User: The target is the uncharacterized 20.7 kDa protein of insertion element IS1223, from Lactobacillus johnsonii.

Target sequence: MTKYSTELKIEIVSKYLNHEDSIKGLAKQYNIHWTLIRRWVDKAKCQGLAALSVKHTKTTYSSDFKLNVVRYYLTHSIGVSKVAAKFNISDSQVYNWAKKFNEEGYAGLLPKQKGRPRKVPKKSKKTTKKLELSEKQKYEEKILKQEAELERLRVENLVLKKVAARYPRYPTNKKHN

My starting minibinder, 63 residues long: MEFILELLDRLEEETGSPELMHRFADKFIEYRRKHPYNPGKRESLMRKEFIELVEEYRKRKSQ

Co-folded model of the target and the binder:
């Protein structure tokens, strides 16, 4: 699975971007399928070389993309790996974004500000627990939670109807169990 | 197909026990209420419950 180090990926992609060889030439040189190298190059072009970085390959995925992944996961009753495959991301990313949404709502999916604040009113230091959401973001979160609730209820009804119809809780005439 | 319906079908095949089927469904409802936005945890808990119920049934059958 994780056969190639981040350093190796960066080395190969950097050589390509510096016009030192073609993707197929690099594939021959490093004995790696050219389709993998193309994927690394495409990722780096979209998101920068940092997307291939060492162990903390923190992505620059937009908050909208993360929300779409979480919505799909919460509204389709399918496993993490199938969602990850659909969106071409890792299982860990699906799980972690869903976990953050569960803990913090939409705010957990927003990008963290890494720079210094420009201005600081005195009260802002006491409110670092959560990011404030816009009115649009609050409505999007509410809609997502309602959609997830509807999907949960749909599946609950399927399970309860199946069990109740085949196995009534009250005594029955059936002798075979 | 939803994972839970697959587990329910397998539990019916393995046991056919009305009691165990109802216990499984009741746990499904309980975990949904406890973990409404964590489908991964709900799935893990239900897979564990399935195994425990099948093992309980097999112990009954071996007597």
């Amino acid at each position: 699975m994780t056969k190639y180090s981040t350093e190796l990926k960066i080395e190969i992609v950097s050589k390509y971007l510096n016009h030192e060889d073609s993707i197929k030439g690099l594939a021959k040189q490093y004995n790696i399928h050219w389709t993998l190298i193309r994927r690394w190059v495409d990722k780096a072009k979209c998101q920068g070389l940092a997307a291939l970085s060492v162990k903390h390959t923190k992505t620059t995925y937009s908050s909208d993309f993360k929300l779409n992944v979480v919505r799909y996961y919460l509204t389709h009753s399918i496993g993490v790996s199938k969602v990850a495959a659909k969106f071409n991301i890792s299982d860990s990313q699906v799980y972690n974004w869903a976990k953050k949404f569960n803990e913090e709502g939409y705010a957990g999916l927003l990008p963290k500000q890494k720079g210094r604040p420009r201005k600081v009113p005195k009260k802002s230091k006491k409110t670092t627990k959560k990011l404030e959401l816009s009115e649009k973001q609050k409505y999007e979160e509410k809609i997502l939670k309602q959609e997830a609730e509807l999907e949960r209820l749909r599946v609950e009804n399927l399970v309860l109807k199946k069990v109740a119809a085949r196995y009534p809780r009250y005594p029955t005439n059936k002798k075979h169990n | 197909m939803e994972f839970i319906l697959e587990l329910l079908d397998r539990l019916e095949e393995e046991t056919g026990s009305p009691e165990l089927m109802h216990r499984f469904a009741d746990k499904f409802i309980e975990y949904r209420r406890k973990h409404p936005y964590n489908p991964g945890k709900r799935e893990s808990l239900m897979r564990k419950e399935f195994i425990e119920l099948v093992e309980e049934y097999r112990k009954r059958k071996s007597q």

Where does it sit?

Model: Mainly along a target helix where Val155, Leu158, Val159 and Val163 form a hydrophobic strip bordered by charged residues, and also against a patch around the target's Tyr73 and Ser77. All structures and outcomes here are computed, not measured.

User: What does E2D+K41P+R42Y do?

Model: This variant is predicted to bind better and becomes the incumbent. In the binder's opening loop, Asp2 remains near the target's like-charged Glu151 but gains a salt bridge to Arg154. In helix 3, Pro41 rests against the target's Tyr95, whereas Lys41 has no lasting partner, and Tyr42 gives up the arginine's contact with target Arg152. Binder Phe3 also gains a backbone hydrogen bond to target Ser77. The new contacts may explain the gain, but no single mutation can take the credit.

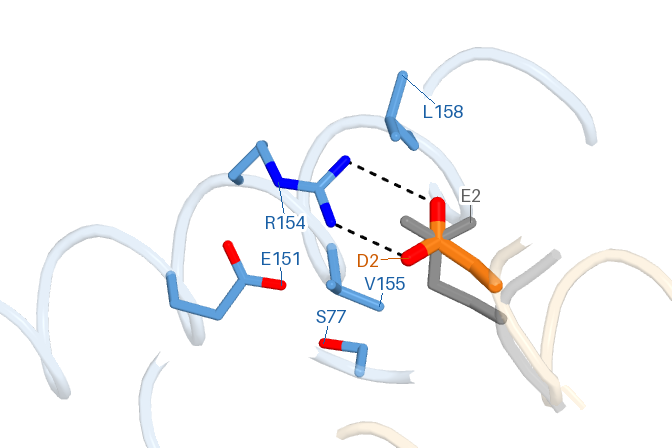
E2D, with the old side chain in gray, the new one in orange, and target residues including Glu151 and Arg154 in blue. Each close-up shows one of several predicted models, with close polar atoms joined by dashes; the text follows the consensus of the predictions, so the two can differ.

User: And M1Q+R33D?

Model: The predicted effect is slightly positive, so both mutations carry forward. The binder's first residue only grazes the target's Ser77 and Ile78 either way. In helix 2, Arg33 lies near the target's Arg152, while Asp33 makes no steady contact. Relief of charge repulsion is plausible, although binder Arg32 now approaches that same arginine.

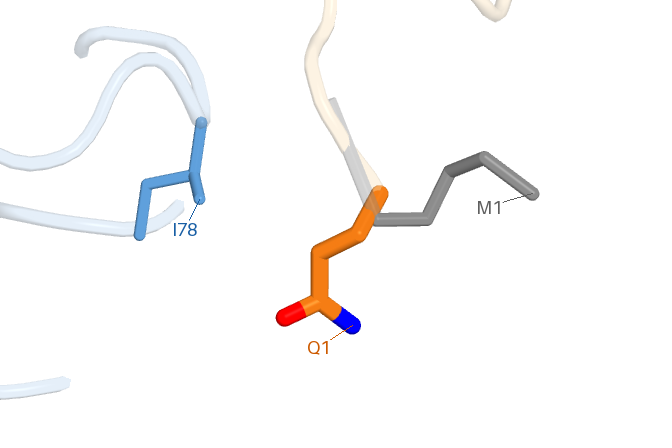
M1Q beside the target's Ile78.

User: How does Q1M+D2E+D33R fare?

Model: It is predicted to bind worse, with some doubt, and the incumbent stays. Met1 only brushes the target's Ile78, Glu2 keeps the bridge to target Arg154, and Arg33 now pairs with target Glu156. Binder Ile4 loses its packing against target Val159, but overall the contacts do not clearly explain the result.

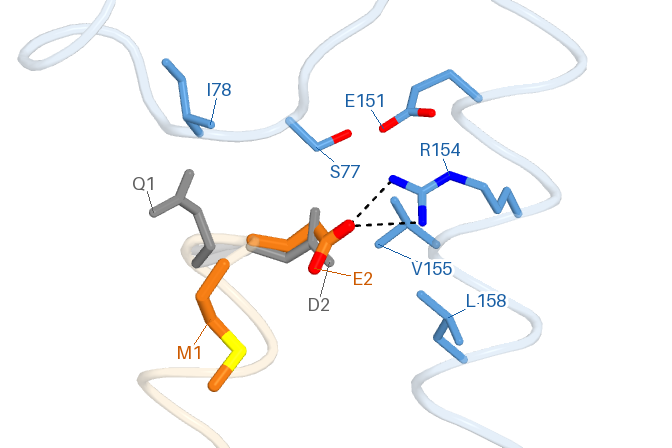
D2E and Q1M with the target's Ser77, Ile78, Glu151 and Arg154.

User: What about P39H?

Model: Predicted binding is about the same, so it is not adopted. Like proline, histidine at this helix 3 position lies against the target's Tyr73 and Leu74. It adds a hydrogen bond to the backbone of Tyr73, which may only repay the cost of taking a polar group out of water.

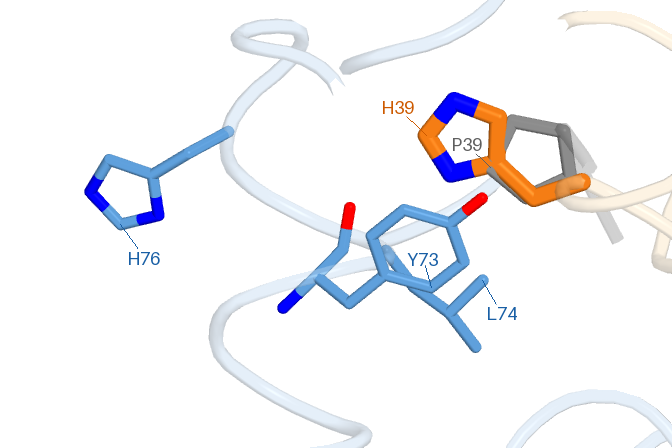
P39H near the target's Tyr73, Leu74 and His76.

User: What happens with G40F?

Model: The predicted effect is neutral, and Gly40 stays. The glycine's backbone hydrogen bond to target Tyr73 gives way to ring packing against target Tyr95. Farther off, binder Glu12 and His22 lose packing on the target's Tyr167, while contacts form with its Tyr170. Gains and losses seem to cancel.

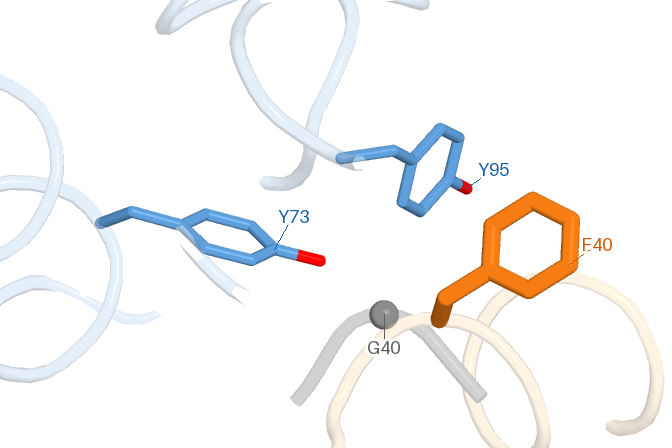
G40F with the target's Tyr73 and Tyr95.

User: And M21F?

Model: This mutation is predicted to strengthen binding slightly, and it joins the incumbent. In helix 2, Met21 reaches only the target's Tyr167, whereas Phe21 also meets Lys162, Val163 and Arg166. The broad, rigid ring probably covers this surface better, since lysine and arginine offer hydrocarbon stems as well as charged tips. Binder Leu8 and His22 lose their contacts with target Val163, which may limit the gain.

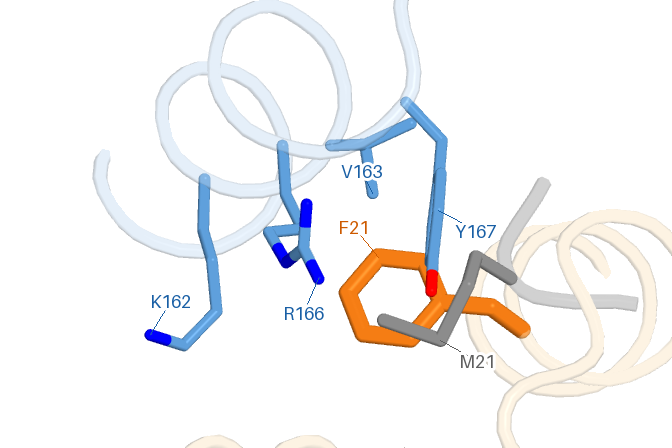
M21F among the target's Lys162, Val163, Arg166 and Tyr167.

User: What comes of F21M+P39H+G40F?

Model: Predicted binding hardly changes, and the incumbent holds. Met21 falls back to the target's Tyr167 alone. Helix 3 finds different partners: His39 hydrogen-bonds to target Glu149 in place of the proline's packing on Tyr73 and Leu74, and Phe40 settles against target Leu74, Ala98, Phe101 and Asn102. These contacts might offset the loss at position 21.

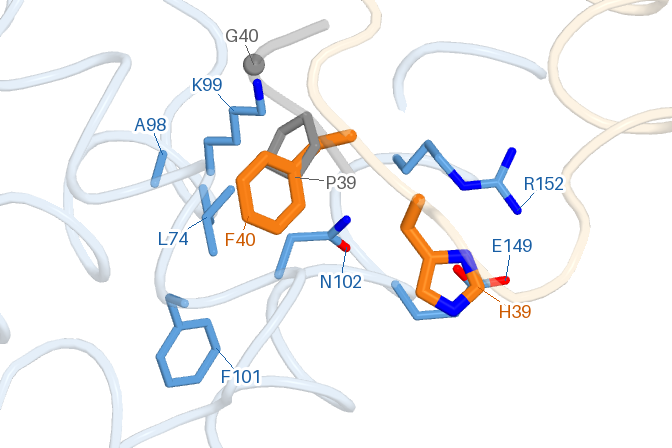
G40F and P39H, with the old binder overlaid on the new pose, near the target's Leu74, Phe101, Asn102 and Glu149.

User: How about I29L+P36Q+N38Y?

Model: The variant is predicted to bind about equally well and is set aside. Leu29 in helix 2 covers the target's Glu156 and Leu160 just as isoleucine does. In the following loop, Gln36 loses the proline's backbone hydrogen bond to target Arg152, while Tyr38 leans on target Lys99, where asparagine only skims Asn102. The loop appears to tolerate such trades.

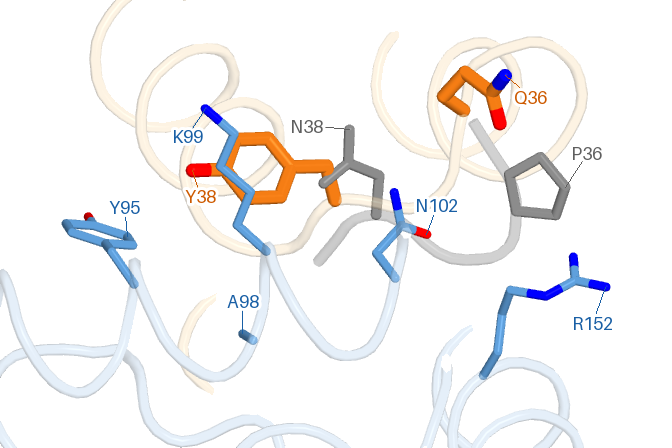
N38Y and P36Q with the target's Lys99, Asn102 and Arg152.

User: What does A25P+G40F do?

Model: It is predicted to destabilize the complex greatly, so neither mutation is kept. Pro25 presses on the target's Val163, which alanine scarcely reaches, and Phe40 meets target Tyr95, Ala98, Lys99 and Asn102. Binder Leu8 and Phe21 both lose contact with target Lys162. Proline is the likelier cause: it lacks the amide hydrogen needed in the middle of helix 2, and G40F alone is neutral in an earlier incumbent.

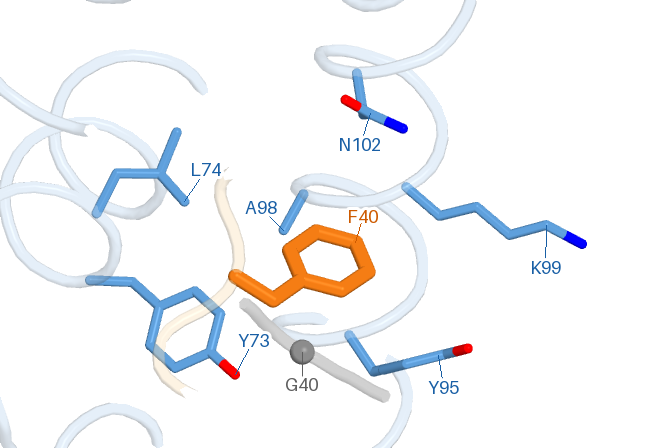
G40F, with the old binder overlaid on the new pose, beside the target's Tyr95, Ala98, Lys99 and Asn102.

User: And Q1M+F21M+R32N?

Model: No real change in binding is predicted, and the incumbent remains. Position 1 stays peripheral, and Met21 again touches only the target's Tyr167. In helix 2, Asn32 replaces the salt bridge to target Glu156 with a hydrogen bond and removes a positive charge beside target Arg152. That relief may balance the losses, and the advantage of Phe21 is small to begin with.

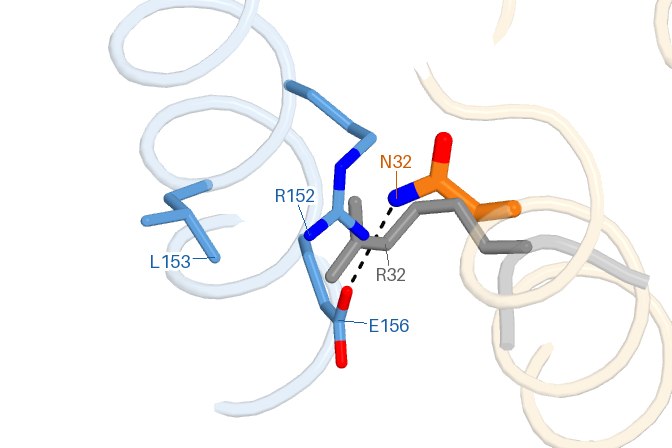
R32N near the target's Arg152, Leu153 and Glu156.

User: What is the effect of F21Y+R32Y+N38L?

Model: Modelled binding stays level, so nothing carries forward. Tyr21 keeps the phenylalanine's target contacts except Lys162. Tyr32 still lies against the target's Arg152 and Glu156, shedding both the repulsion and the salt bridge, and Leu38 sits more fully on target Asn102 than asparagine does. Largely preserved packing may explain the tie.

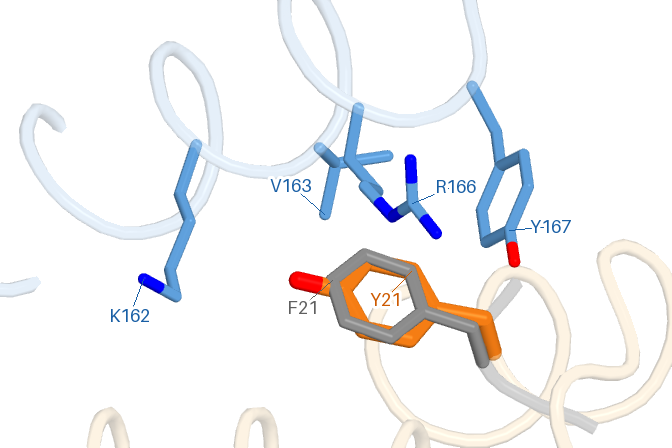
F21Y with the target's Lys162, Val163, Arg166 and Tyr167.

User: What about H22N?

Model: Its predicted effect is negligible, and His22 stays. From helix 2, the histidine contacts the target's Tyr167 and Arg169 and hydrogen-bonds to the Tyr167 backbone. Asn22 rests on target Tyr170 instead, and binder Asp26 trades its bridge to Arg169 for a hydrogen bond to that tyrosine. This target loop seems to offer comparable alternatives.

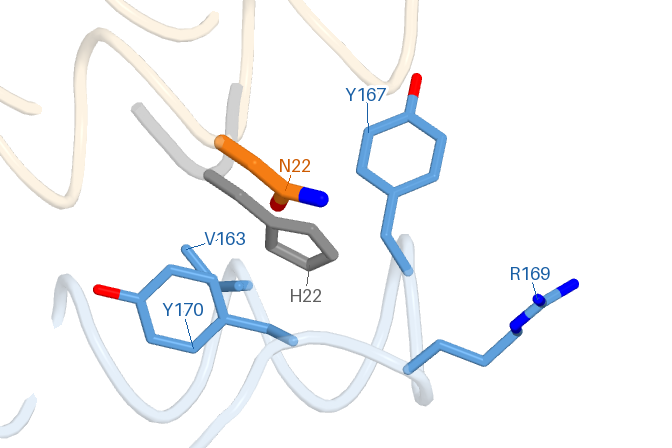
H22N beside the target's Tyr167, Arg169 and Tyr170.

User: How does D2Y+L5Y+H22V compare?

Model: It is predicted to bind more weakly and is dropped. Tyr2 exchanges the salt bridge with target Arg154 for a hydrogen bond and packing. In helix 1, Tyr5 keeps the target's Leu158 and Lys162 but loses the leucine's contact with Val159. Val22 shifts to target Tyr170 and Thr172, without the histidine's hydrogen bond. Bridges from binder Glu6 to target Lys82 and from binder Asp26 to target Arg169 also disappear. Lost charge pairing could be responsible, though the mutations cannot be judged separately.

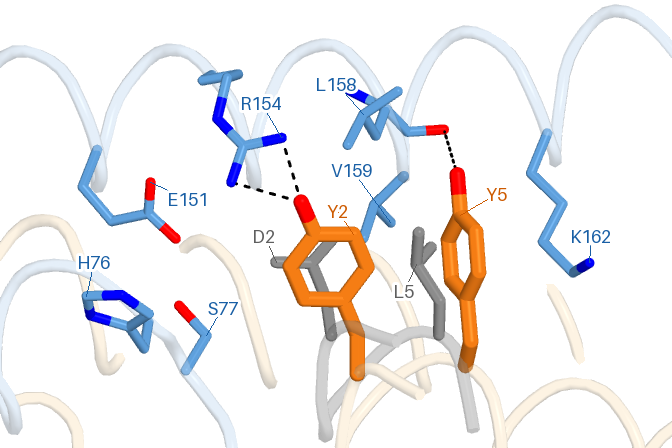
D2Y and L5Y with the target's Ser77, Arg154, Leu158, Val159 and Lys162.

User: And A25P alone?

Model: The predicted effect is strongly negative, and the incumbent stands. Ala25 lightly touches the target's Val159 and Val163. Proline packs on both, yet binder Leu5 loses target Lys162, and binder Glu6 loses its bridge to target Lys82. This isolates proline as sufficient for a large predicted loss, probably because straining helix 2 costs more than local packing returns.

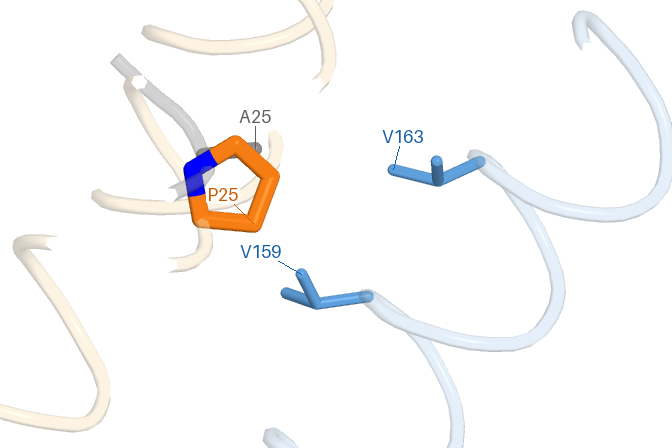
A25P facing the target's Val159 and Val163.

User: Which design is best overall?

Model: The incumbent carrying M1Q+E2D+M21F+R33D+K41P+R42Y. It is predicted to bind far more tightly than the starting design, with moderate confidence in the modelled interface.

Its sequence: QDFILELLDRLEEETGSPELFHRFADKFIEYRDKHPYNPGPYESLMRKEFIELVEEYRKRKSQ

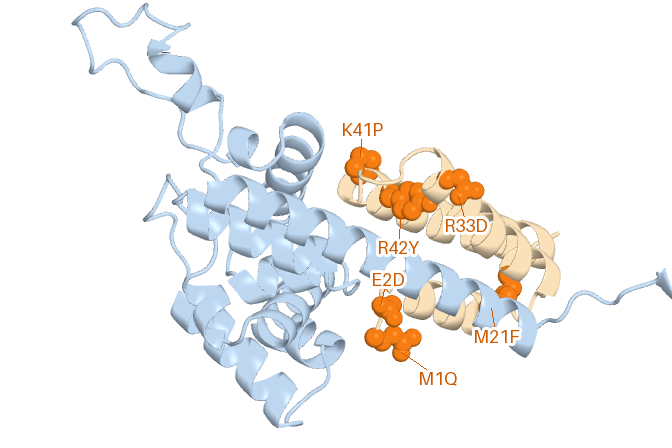
The whole final complex, with the target in pale blue, the binder in pale orange and the side chains that differ from the start as orange spheres.

User: What does this target want from a binder?

Model: The predictions favor hydrophobic side chains along the target's stretch from Val155 to Tyr167, supplied by binder Leu5, Leu8, Phe21, Phe28 and Ile29. Phenylalanine has a slight edge over methionine at position 21.

Around that core, they favor acidic residues facing the target's positive charges: binder Asp2, Glu6, Asp9, Glu12 and Asp26 pair with target Arg154, Lys82, Lys162, Arg166 and Arg169, respectively. At the second patch, the backbone of binder Phe3 bonds to target Ser77, while binder Pro39 and Glu43 meet target Tyr73. Most of these roles are inferred from contacts rather than isolated mutations.

Binder positions 32, 36 and 38 to 40 accept the substitutions tried without a net gain. The predictions argue against trading several salt bridges for extra packing and, above all, against proline at position 25, where the small, helix-friendly alanine is favored.